Editing a nanobody against a bacterial metallophosphoesterase

The target is a metallophosphoesterase from a Solirubrobacterales bacterium.

Target sequence: MEGTRKERVVLETLNHRIVGDLHLPTEGYLSRFSDFINRHELRFVALTDATVIERVPNGGAQTSEHAFITVGTDHIHFAYPDDDSGA

Starting nanobody: QVQLQESGGGLVQAGGSLRLSCAASGRTDLIHFMGWFRQAPGTEREFVAAINISDGTTYYADSVKGRFTISIDKAKNTVYLQMNSLKPEDTAVYYCAAFELSGAIISKEYWGQGTQVTVSS

Here is the predicted structure of the unmutated complex.
């Protein structure tokens, strides 16, 4: 495919909330965010410019920034667009 | 299959520069990202830099921003990492990586054998 597009998404795992750019084909097969969540593959997804929020034992949260990170799809409980794209 | 071959590592004094190369061969038309990771003894492998092959967008770890530049020569299927203002903390084995995507999913990852970079005080 000629190019990709980015979509800002939130991925929720057991202990983390991960906000980052998901890379999808511009058009055609598997180009929509809904295609991503419907695949149910035991693989990894790449996110760019991601913020990882980890819930820690004392009830607080630790935040880290990652220019590039991979997330195992078998750890993702919820996935949705970050509709607050102005953030 | 894709094969990655790194080159350009070596010994350099702090403040110096090195340029790493990663030549990709084989069926490279599905590669979406290429980049560099590094690992020092006793540490976890860490992200250094990546480039989106289709649009040229670059990504850098905070520890290397402003000092390292990733680029690509598409005609040669070769990615470069220009490393300036090197510090002893940059000492590591540098690995080239390439990622194929199927939709949003990483369908394959390829890794080079690594090239040593040593920065002396």
């Amino acid at each position: 495919m000629e190019g990709t597009r980015k979509e800002r998404v939130v991925l929720e795992t057991l202990n983390h909330r991960i906000v980052g750019d998901l890379h999808l084909p511009t058009e055609g097969y598997l180009s929509r965010f809904s295609d991503f969540i419907n695949r149910h593959e035991l693989r990894f997804v790449a996110l760019t410019d991601a913020t990882v929020i980890e819930r820690v034992p004392n009830g607080g949260a630790q935040t880290s920034e990652h220019a590039f990170i991979t997330v195992g799809t078998d750890h993702i409980h919820f996935a949705y667009p970050d509709d607050d794209s102005g953030a | 299959q894709v094969q990655l071959q790194e080159s350009g590592g070596g010994l350099v004094q702090a403040g110096g520069s090195l340029r790493l190369s990663c030549a990709a061969s084989g069926r490279t038309d599905l590669i979406h990202f290429m980049g560099w990771f590094r690992q020092a003894p006793g540490t976890e492998r860490e992200f250094v830099a990546a480039i989106n092959i289709s649009d040229g967008t670059t990504y850098y770890a905070d520890s290397v921003k402003g000092r390292f530049t990733i680029s690509i020569d598409k005609a040669k299927n070769t990615v470069y990492l220009q490393m300036n203002s090197l510090k002893p903390e940059d000492t590591a084995v540098y690995y080239c990586a390439a990622f194929e995507l199927s939709g949003a999913i990483i369908s394959k990852e390829y890794w080079g054998q690594g090239t040593q970079v040593t920065v002396s005080s």

Every structure and outcome here is a computational prediction, and no binding has been measured.

1. Q: The binder's Tyr59 rests on target Thr48 and Asp49, while its Ile106 contacts target Phe44, Ala46 and Thr70 and shares a backbone hydrogen bond with Phe44. What does Y59T/I106V do? A: Predicted affinity falls sharply, so the starting nanobody remains the working design. The mutant cannot be placed reliably, perhaps because two contacting side chains shrink at once.

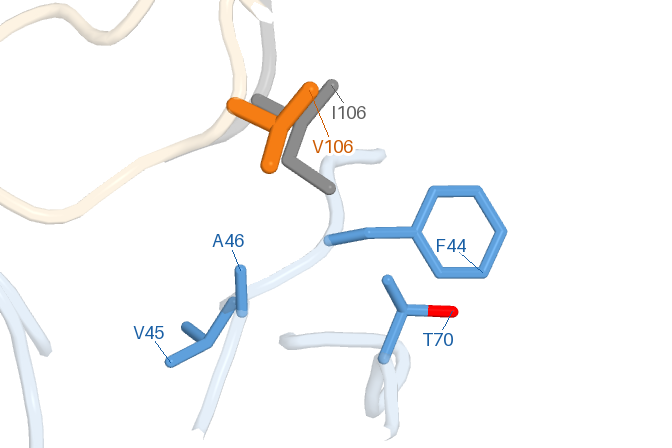
I106V near target Phe44, Val45, Ala46 and Thr70, with the old side chain gray, the new one orange and the target blue. These views use one predicted model apiece and draw its polar contacts as dashes; the discussion ignores those that don't recur across predictions.

2. Q: Binder Ile31 has no stable contact, Asn52 grazes target Thr4 and His23, and Ile105 lies against target Phe36 and Arg43. How does I31V/N52L/I105V/I106L fare? A: The modelled interface deteriorates, leaving no dependable binding mode. The neighboring CDR3 isoleucines may need their particular shape, though no edit is isolated.

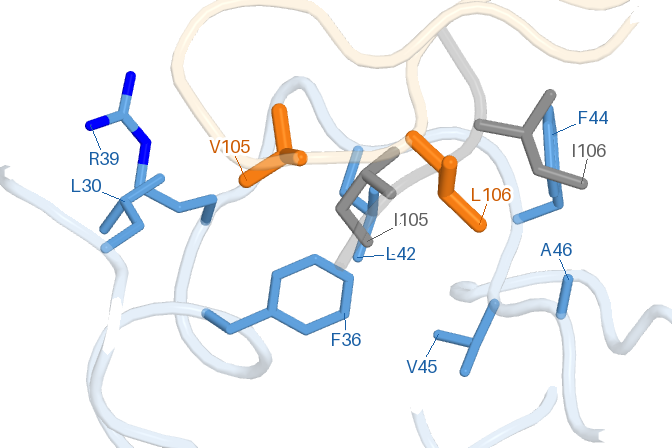
I106L and I105V near target Phe36, Phe44 and Ala46.

3. Q: In the binder, His32 brushes target Thr4, while Asp55 and Lys108 lack steady partners. What follows from H32N/D55E/I105V/K108T? A: Predicted affinity falls, and placement is uncertain. Shortening binder Ile105, the only firm contact edited, may be responsible.

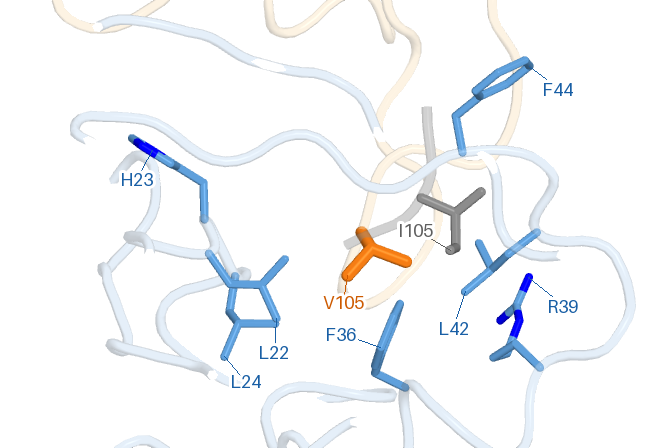
I105V near target Leu22, Phe36 and Phe44.

4. Q: Binder Phe33 meets target His23, Thr48 and Phe68. Binder Phe99 also meets Phe68, and the Ser107 backbone hydrogen-bonds to target Arg43. What about F33M/S54D/F99H/S107G? A: The modelled interface deteriorates, with no convincing arrangement. Replacing both phenylalanines plausibly weakens the hydrophobic cover over target Phe68.

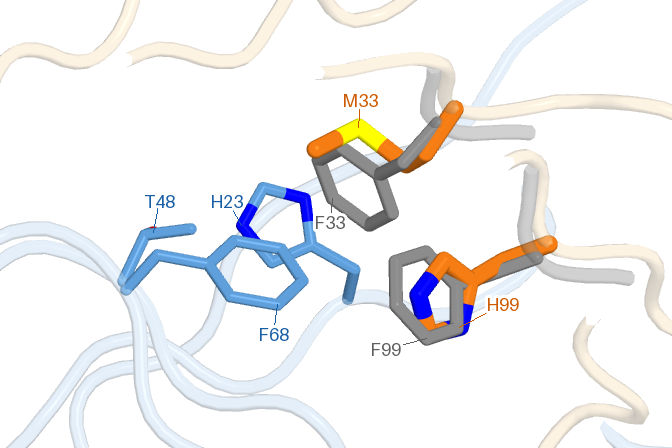
F33M and F99H overlaid on the earlier pose, with target His23, Thr48 and Phe68.

5. Q: N52Q/Y59R/F99L/L101N replaces the binder's rings on target Thr48 and Phe68, plus two residues that skim target His23. What happens? A: Predicted affinity falls steeply. No trustworthy complex emerges, so lost aromatic packing is only a possible cause.

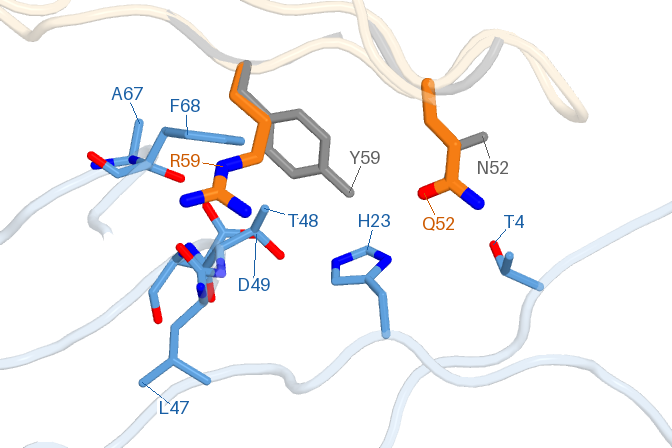
Y59R and N52Q overlaid on the earlier pose, with target Thr4, His23, Thr48 and Asp49.

6. Q: Binder His32 and Asn52 both lightly touch target Thr4, and Asn52 also just reaches target His23. What does H32I/N52L bring? A: Predicted affinity rises greatly, and this mutant becomes the working design. Binder Ile32 sits against target Met1, Thr4 and His23, while Leu52 remains peripheral. Binder Asp29 and Ile31 gain backbone hydrogen bonds with target Met1, and binder Ala50 now meets target Phe68. The branched, nonpolar isoleucine may help seat the target's N-terminus against CDR1, although Leu52 could contribute.

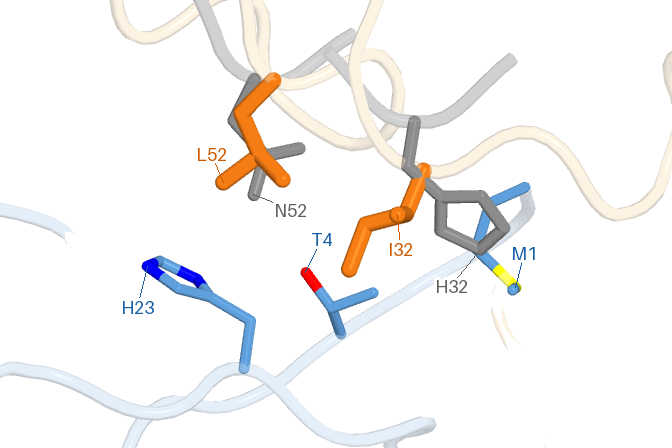
H32I and N52L with target Met1, Thr4 and His23.

7. Q: With binder Asp29 bonded to target Met1 and binder Leu52 beside target Thr4 and His23, how does D29S/L52F turn out? A: The modelled interface deteriorates badly, and the binder has no clear position. The ring may crowd its site, or serine may alter CDR1's shape.

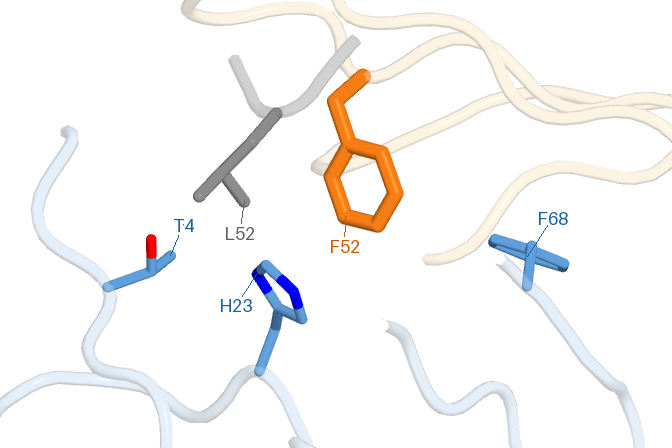
L52F near target Thr4, His23 and Phe68.

8. Q: Binder Tyr59 still covers target Thr48 and Asp49, while Ser107 now only grazes target Glu41 and Arg43. What comes of Y59L/S107R? A: There is a large fall in predicted affinity, without a reliable complex. Leucine may be a poor substitute for tyrosine's flat, polar-tipped ring, and the new arginine could repel target Arg43.

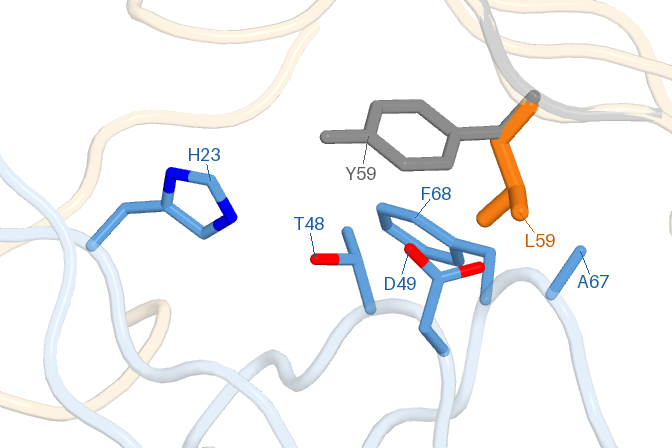
Y59L overlaid on the earlier pose, with target Thr48, Asp49 and Phe68.

9. Q: Binder Ala50 contacts target Phe68, and binder Gly103 skims target Leu24 and Pro25. What is the effect of A50V/G103R? A: Predicted affinity falls. Val50 keeps the Phe68 contact and Arg103 reaches target Leu30, but binder Leu101 and Ile105 lose target Met1 and Arg43, respectively. Replacing the flexible glycine may distort CDR3.

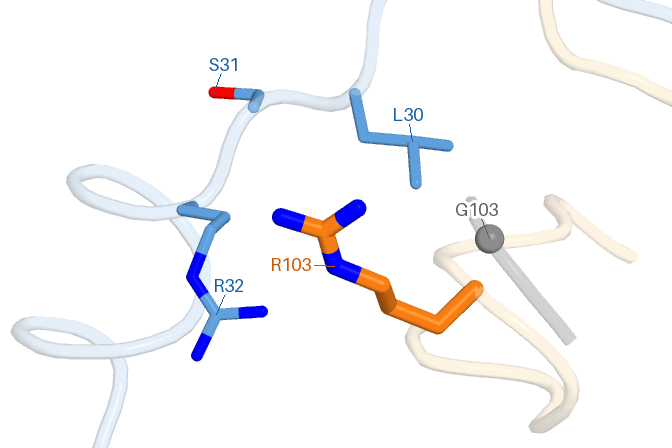
G103R with target Leu30, Ser31 and Arg32.

10. Q: Binder Ile31 bonds to target Met1 through its backbone, and Leu101 leans on target Met1 and Pro25. How does I31P/Y59R/F99I/L101V, which also replaces two contacting rings, perform? A: The modelled interface deteriorates severely, and its geometry is unresolved. Proline restricts the backbone and cannot donate a hydrogen bond, which may compound the loss of the rings.

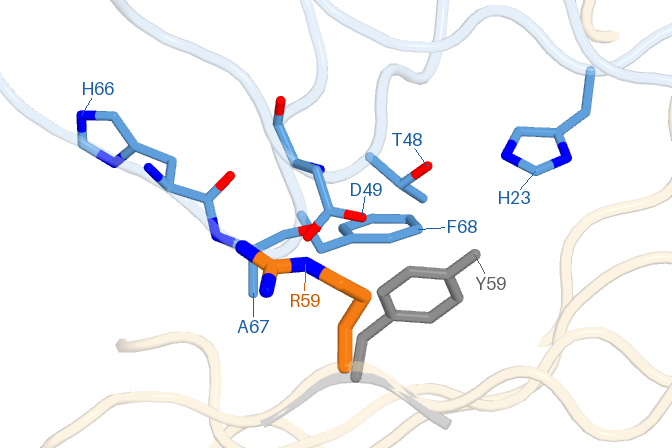
Y59R overlaid on the earlier pose, with target Thr48, Asp49 and Phe68.

11. Q: Binder Ile53 just reaches target Met1, and Ile105 rests on target Phe36 and Arg43. What does I53V/I105F change? A: Predicted affinity holds about level, and the edits are not kept. Phe105 adds target Arg39, Val45 and Thr73, but binder Ile31 loses its Met1 bond and Ser54 its packing against target Gly3 and Thr4. Gains and losses may cancel.

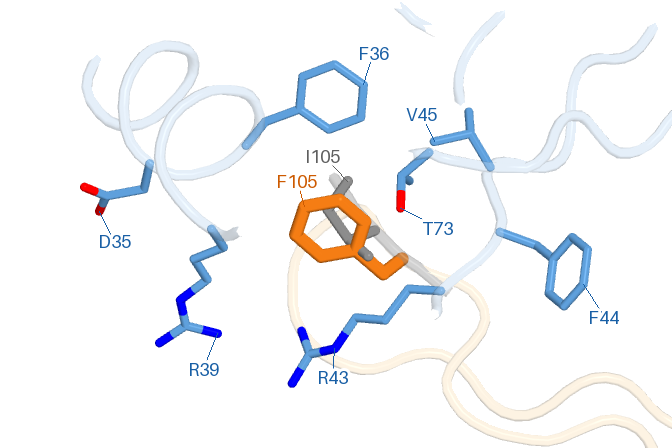
I105F with target Phe36, Arg39, Arg43, Val45 and Thr73.

12. Q: Binder Ala104 lightly touches target Leu22, Leu24, Phe36 and Val45. What if it and both neighbors grow, in I53T/G103F/A104L/I105F? A: The modelled interface deteriorates. Thr53 hydrogen-bonds to target Met1, Phe103 finds target Tyr29, and Phe105 moves to target Leu24. The backbone bond with target Phe44 passes from binder Ile106 to Ser107, suggesting that the bulk pushes CDR3 out of register.

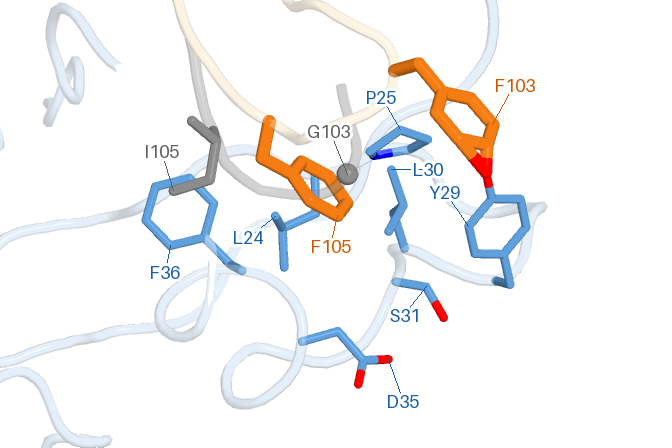
I105F and G103F with target Leu24, Tyr29 and Phe36.

13. Q: Binder Thr28 brushes target Met1, and binder Gly103 has only its faint contacts. Does T28N/G103S matter? A: Predicted affinity falls a long way. Neither new residue has a steady partner, and the backbone bonds from binder Ile31 to target Met1 and binder Ile106 to target Phe44 disappear. The loop may need a conformation that glycine adopts most easily.

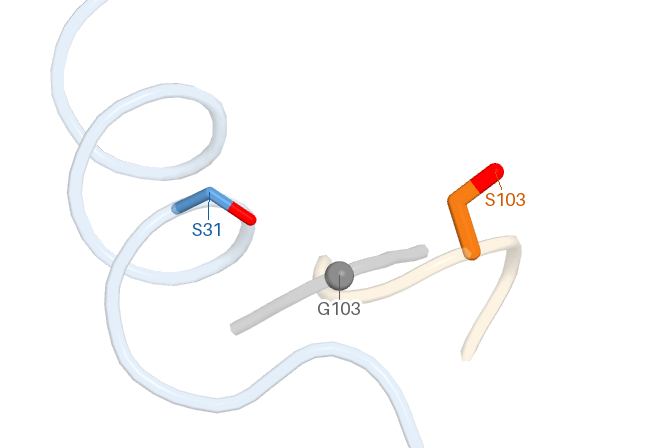
G103S near target Ser31.

14. Q: Binder Leu101 contacts target Met1 and Pro25, and Ser107 lies beside target Glu41 and Arg43. Where does L101I/S107L lead? A: The modelled interface deteriorates markedly. Ile101 keeps both partners, while Leu107 meets target Ala46 and bonds to the backbone of target Phe44. Binder Ser54, Tyr59 and Ile105 each lose some packing, so rearranging CDR3 may strain the wider fit.

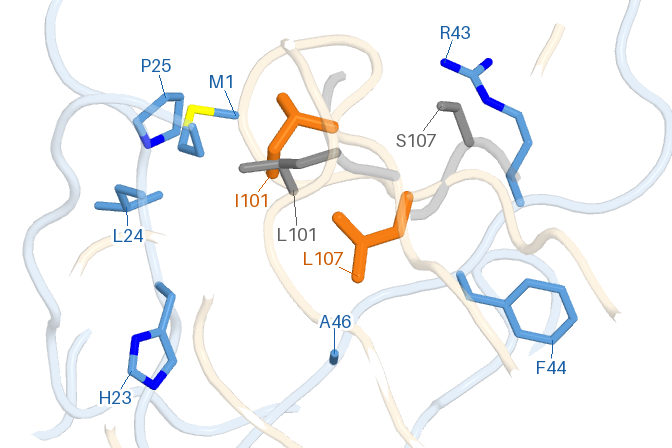
L101I and S107L with target Met1, Pro25, Phe44 and Ala46.

15. Q: Binder Ile32 holds target Met1, Thr4 and His23, and Ser54 nestles against target Gly3 and Thr4, hydrogen-bonding to the latter. What results from L30P/I32V/S54R/S102A? A: Predicted affinity falls heavily, with no credible placement. A shorter residue 32 and a much longer residue 54 may both fit the target's N-terminus poorly.

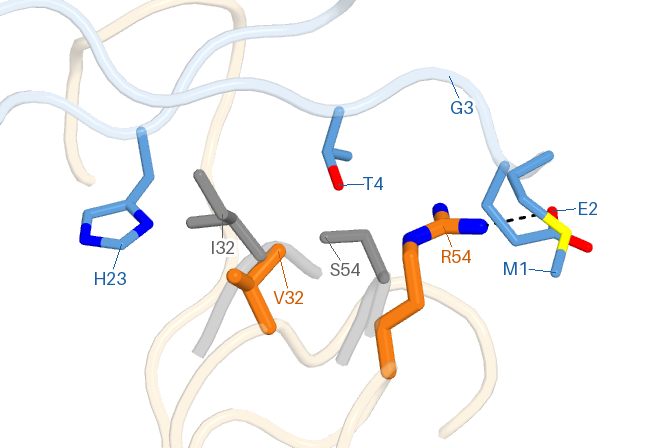
S54R and I32V near target Met1, Gly3, Thr4 and His23.

16. Q: Binder Leu30 and Ile53 graze target Met1, while Ala50 and Phe99 press on target Phe68. How does L30Q/A50V/I53V/F99Y compare? A: The modelled interface improves, making this the working design. All four positions keep their partners and binder Asp29 loses its Met1 bond, so the contacts do not explain the gain. Val50 and Tyr99 might enclose Phe68 more snugly.

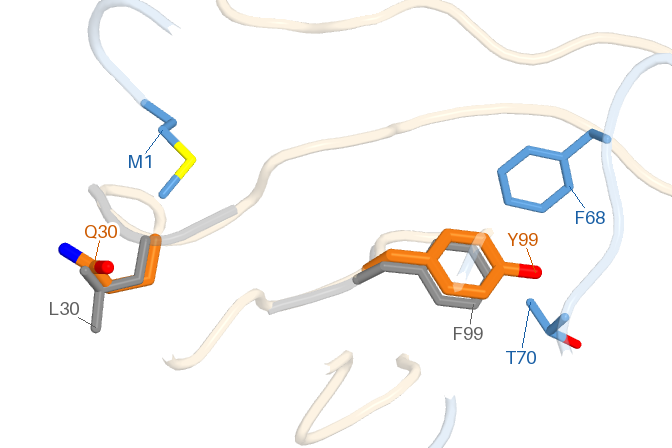
F99Y and L30Q with target Met1, Phe68 and Thr70.

17. Q: Binder Tyr99 lies on target Phe68, Gly103 skims target Pro25, and Ile106 and Glu109 both contact target Phe44. What does Y99K/G103H/I106F/E109N do? A: Predicted affinity falls, and the binder shifts. Lys99 and Asn109 hydrogen-bond to the backbone of target Phe44, His103 bonds with target Ser31, and Phe106 moves to a patch including target Val45 and Thr73. Binder Ile32 loses target Met1 and His23, and binder Phe37 leaves target Phe68, losses that probably outweigh the new bonds.

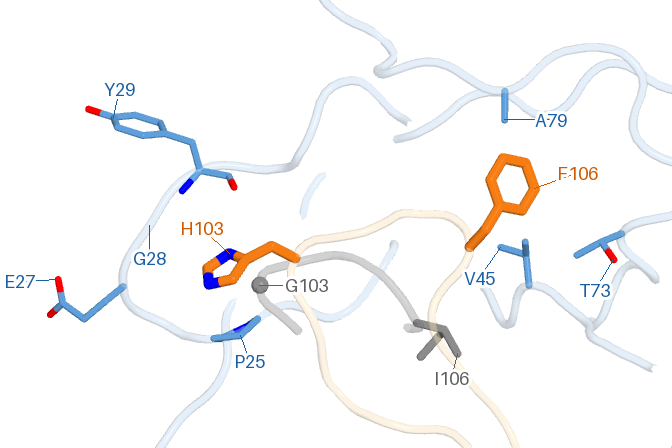
I106F and G103H, with the old binder overlaid on the new pose near target Pro25, Gly28, Val45 and Thr73.

The best design is mutant 16, carrying L30Q/H32I/A50V/N52L/I53V/F99Y. Its predicted affinity is far above the start's, though its interface is modelled with only moderate confidence.

Final sequence: QVQLQESGGGLVQAGGSLRLSCAASGRTDQIIFMGWFRQAPGTEREFVAVILVSDGTTYYADSVKGRFTISIDKAKNTVYLQMNSLKPEDTAVYYCAAYELSGAIISKEYWGQGTQVTVSS

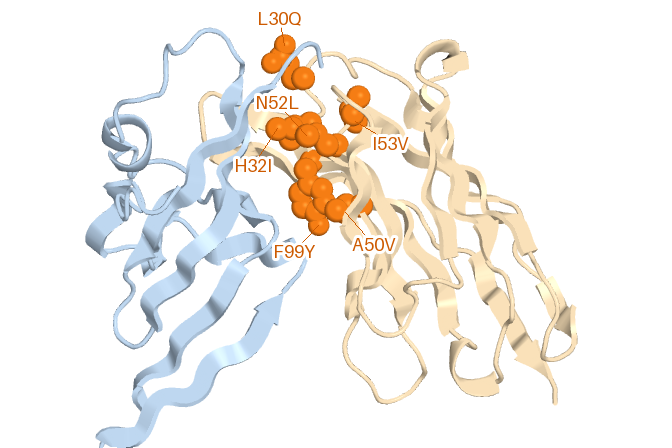
The final complex, with the target pale blue, the binder pale orange and side chains that differ from the start as orange spheres.

The predictions favor a hydrophobic, largely aromatic enclosure for target Phe68, built from binder Phe33, Phe37, Phe47, Val50 and Tyr99, with Tyr59 covering target Thr48 and Asp49. At the target's N-terminus, they favor nonpolar binder residues Ile32 and Leu101 and a small hydrogen-bonding Ser54. In CDR3, they favor a sizable hydrophobic residue 105 against target Phe36, and Ile106 paired backbone to backbone with target Phe44.

They disfavor replacing binder Gly103, Tyr59, Ile106 or Ser107, or departing from phenylalanine or tyrosine at 99, although every such edit comes alongside others. New contacts are best avoided when they displace these established ones.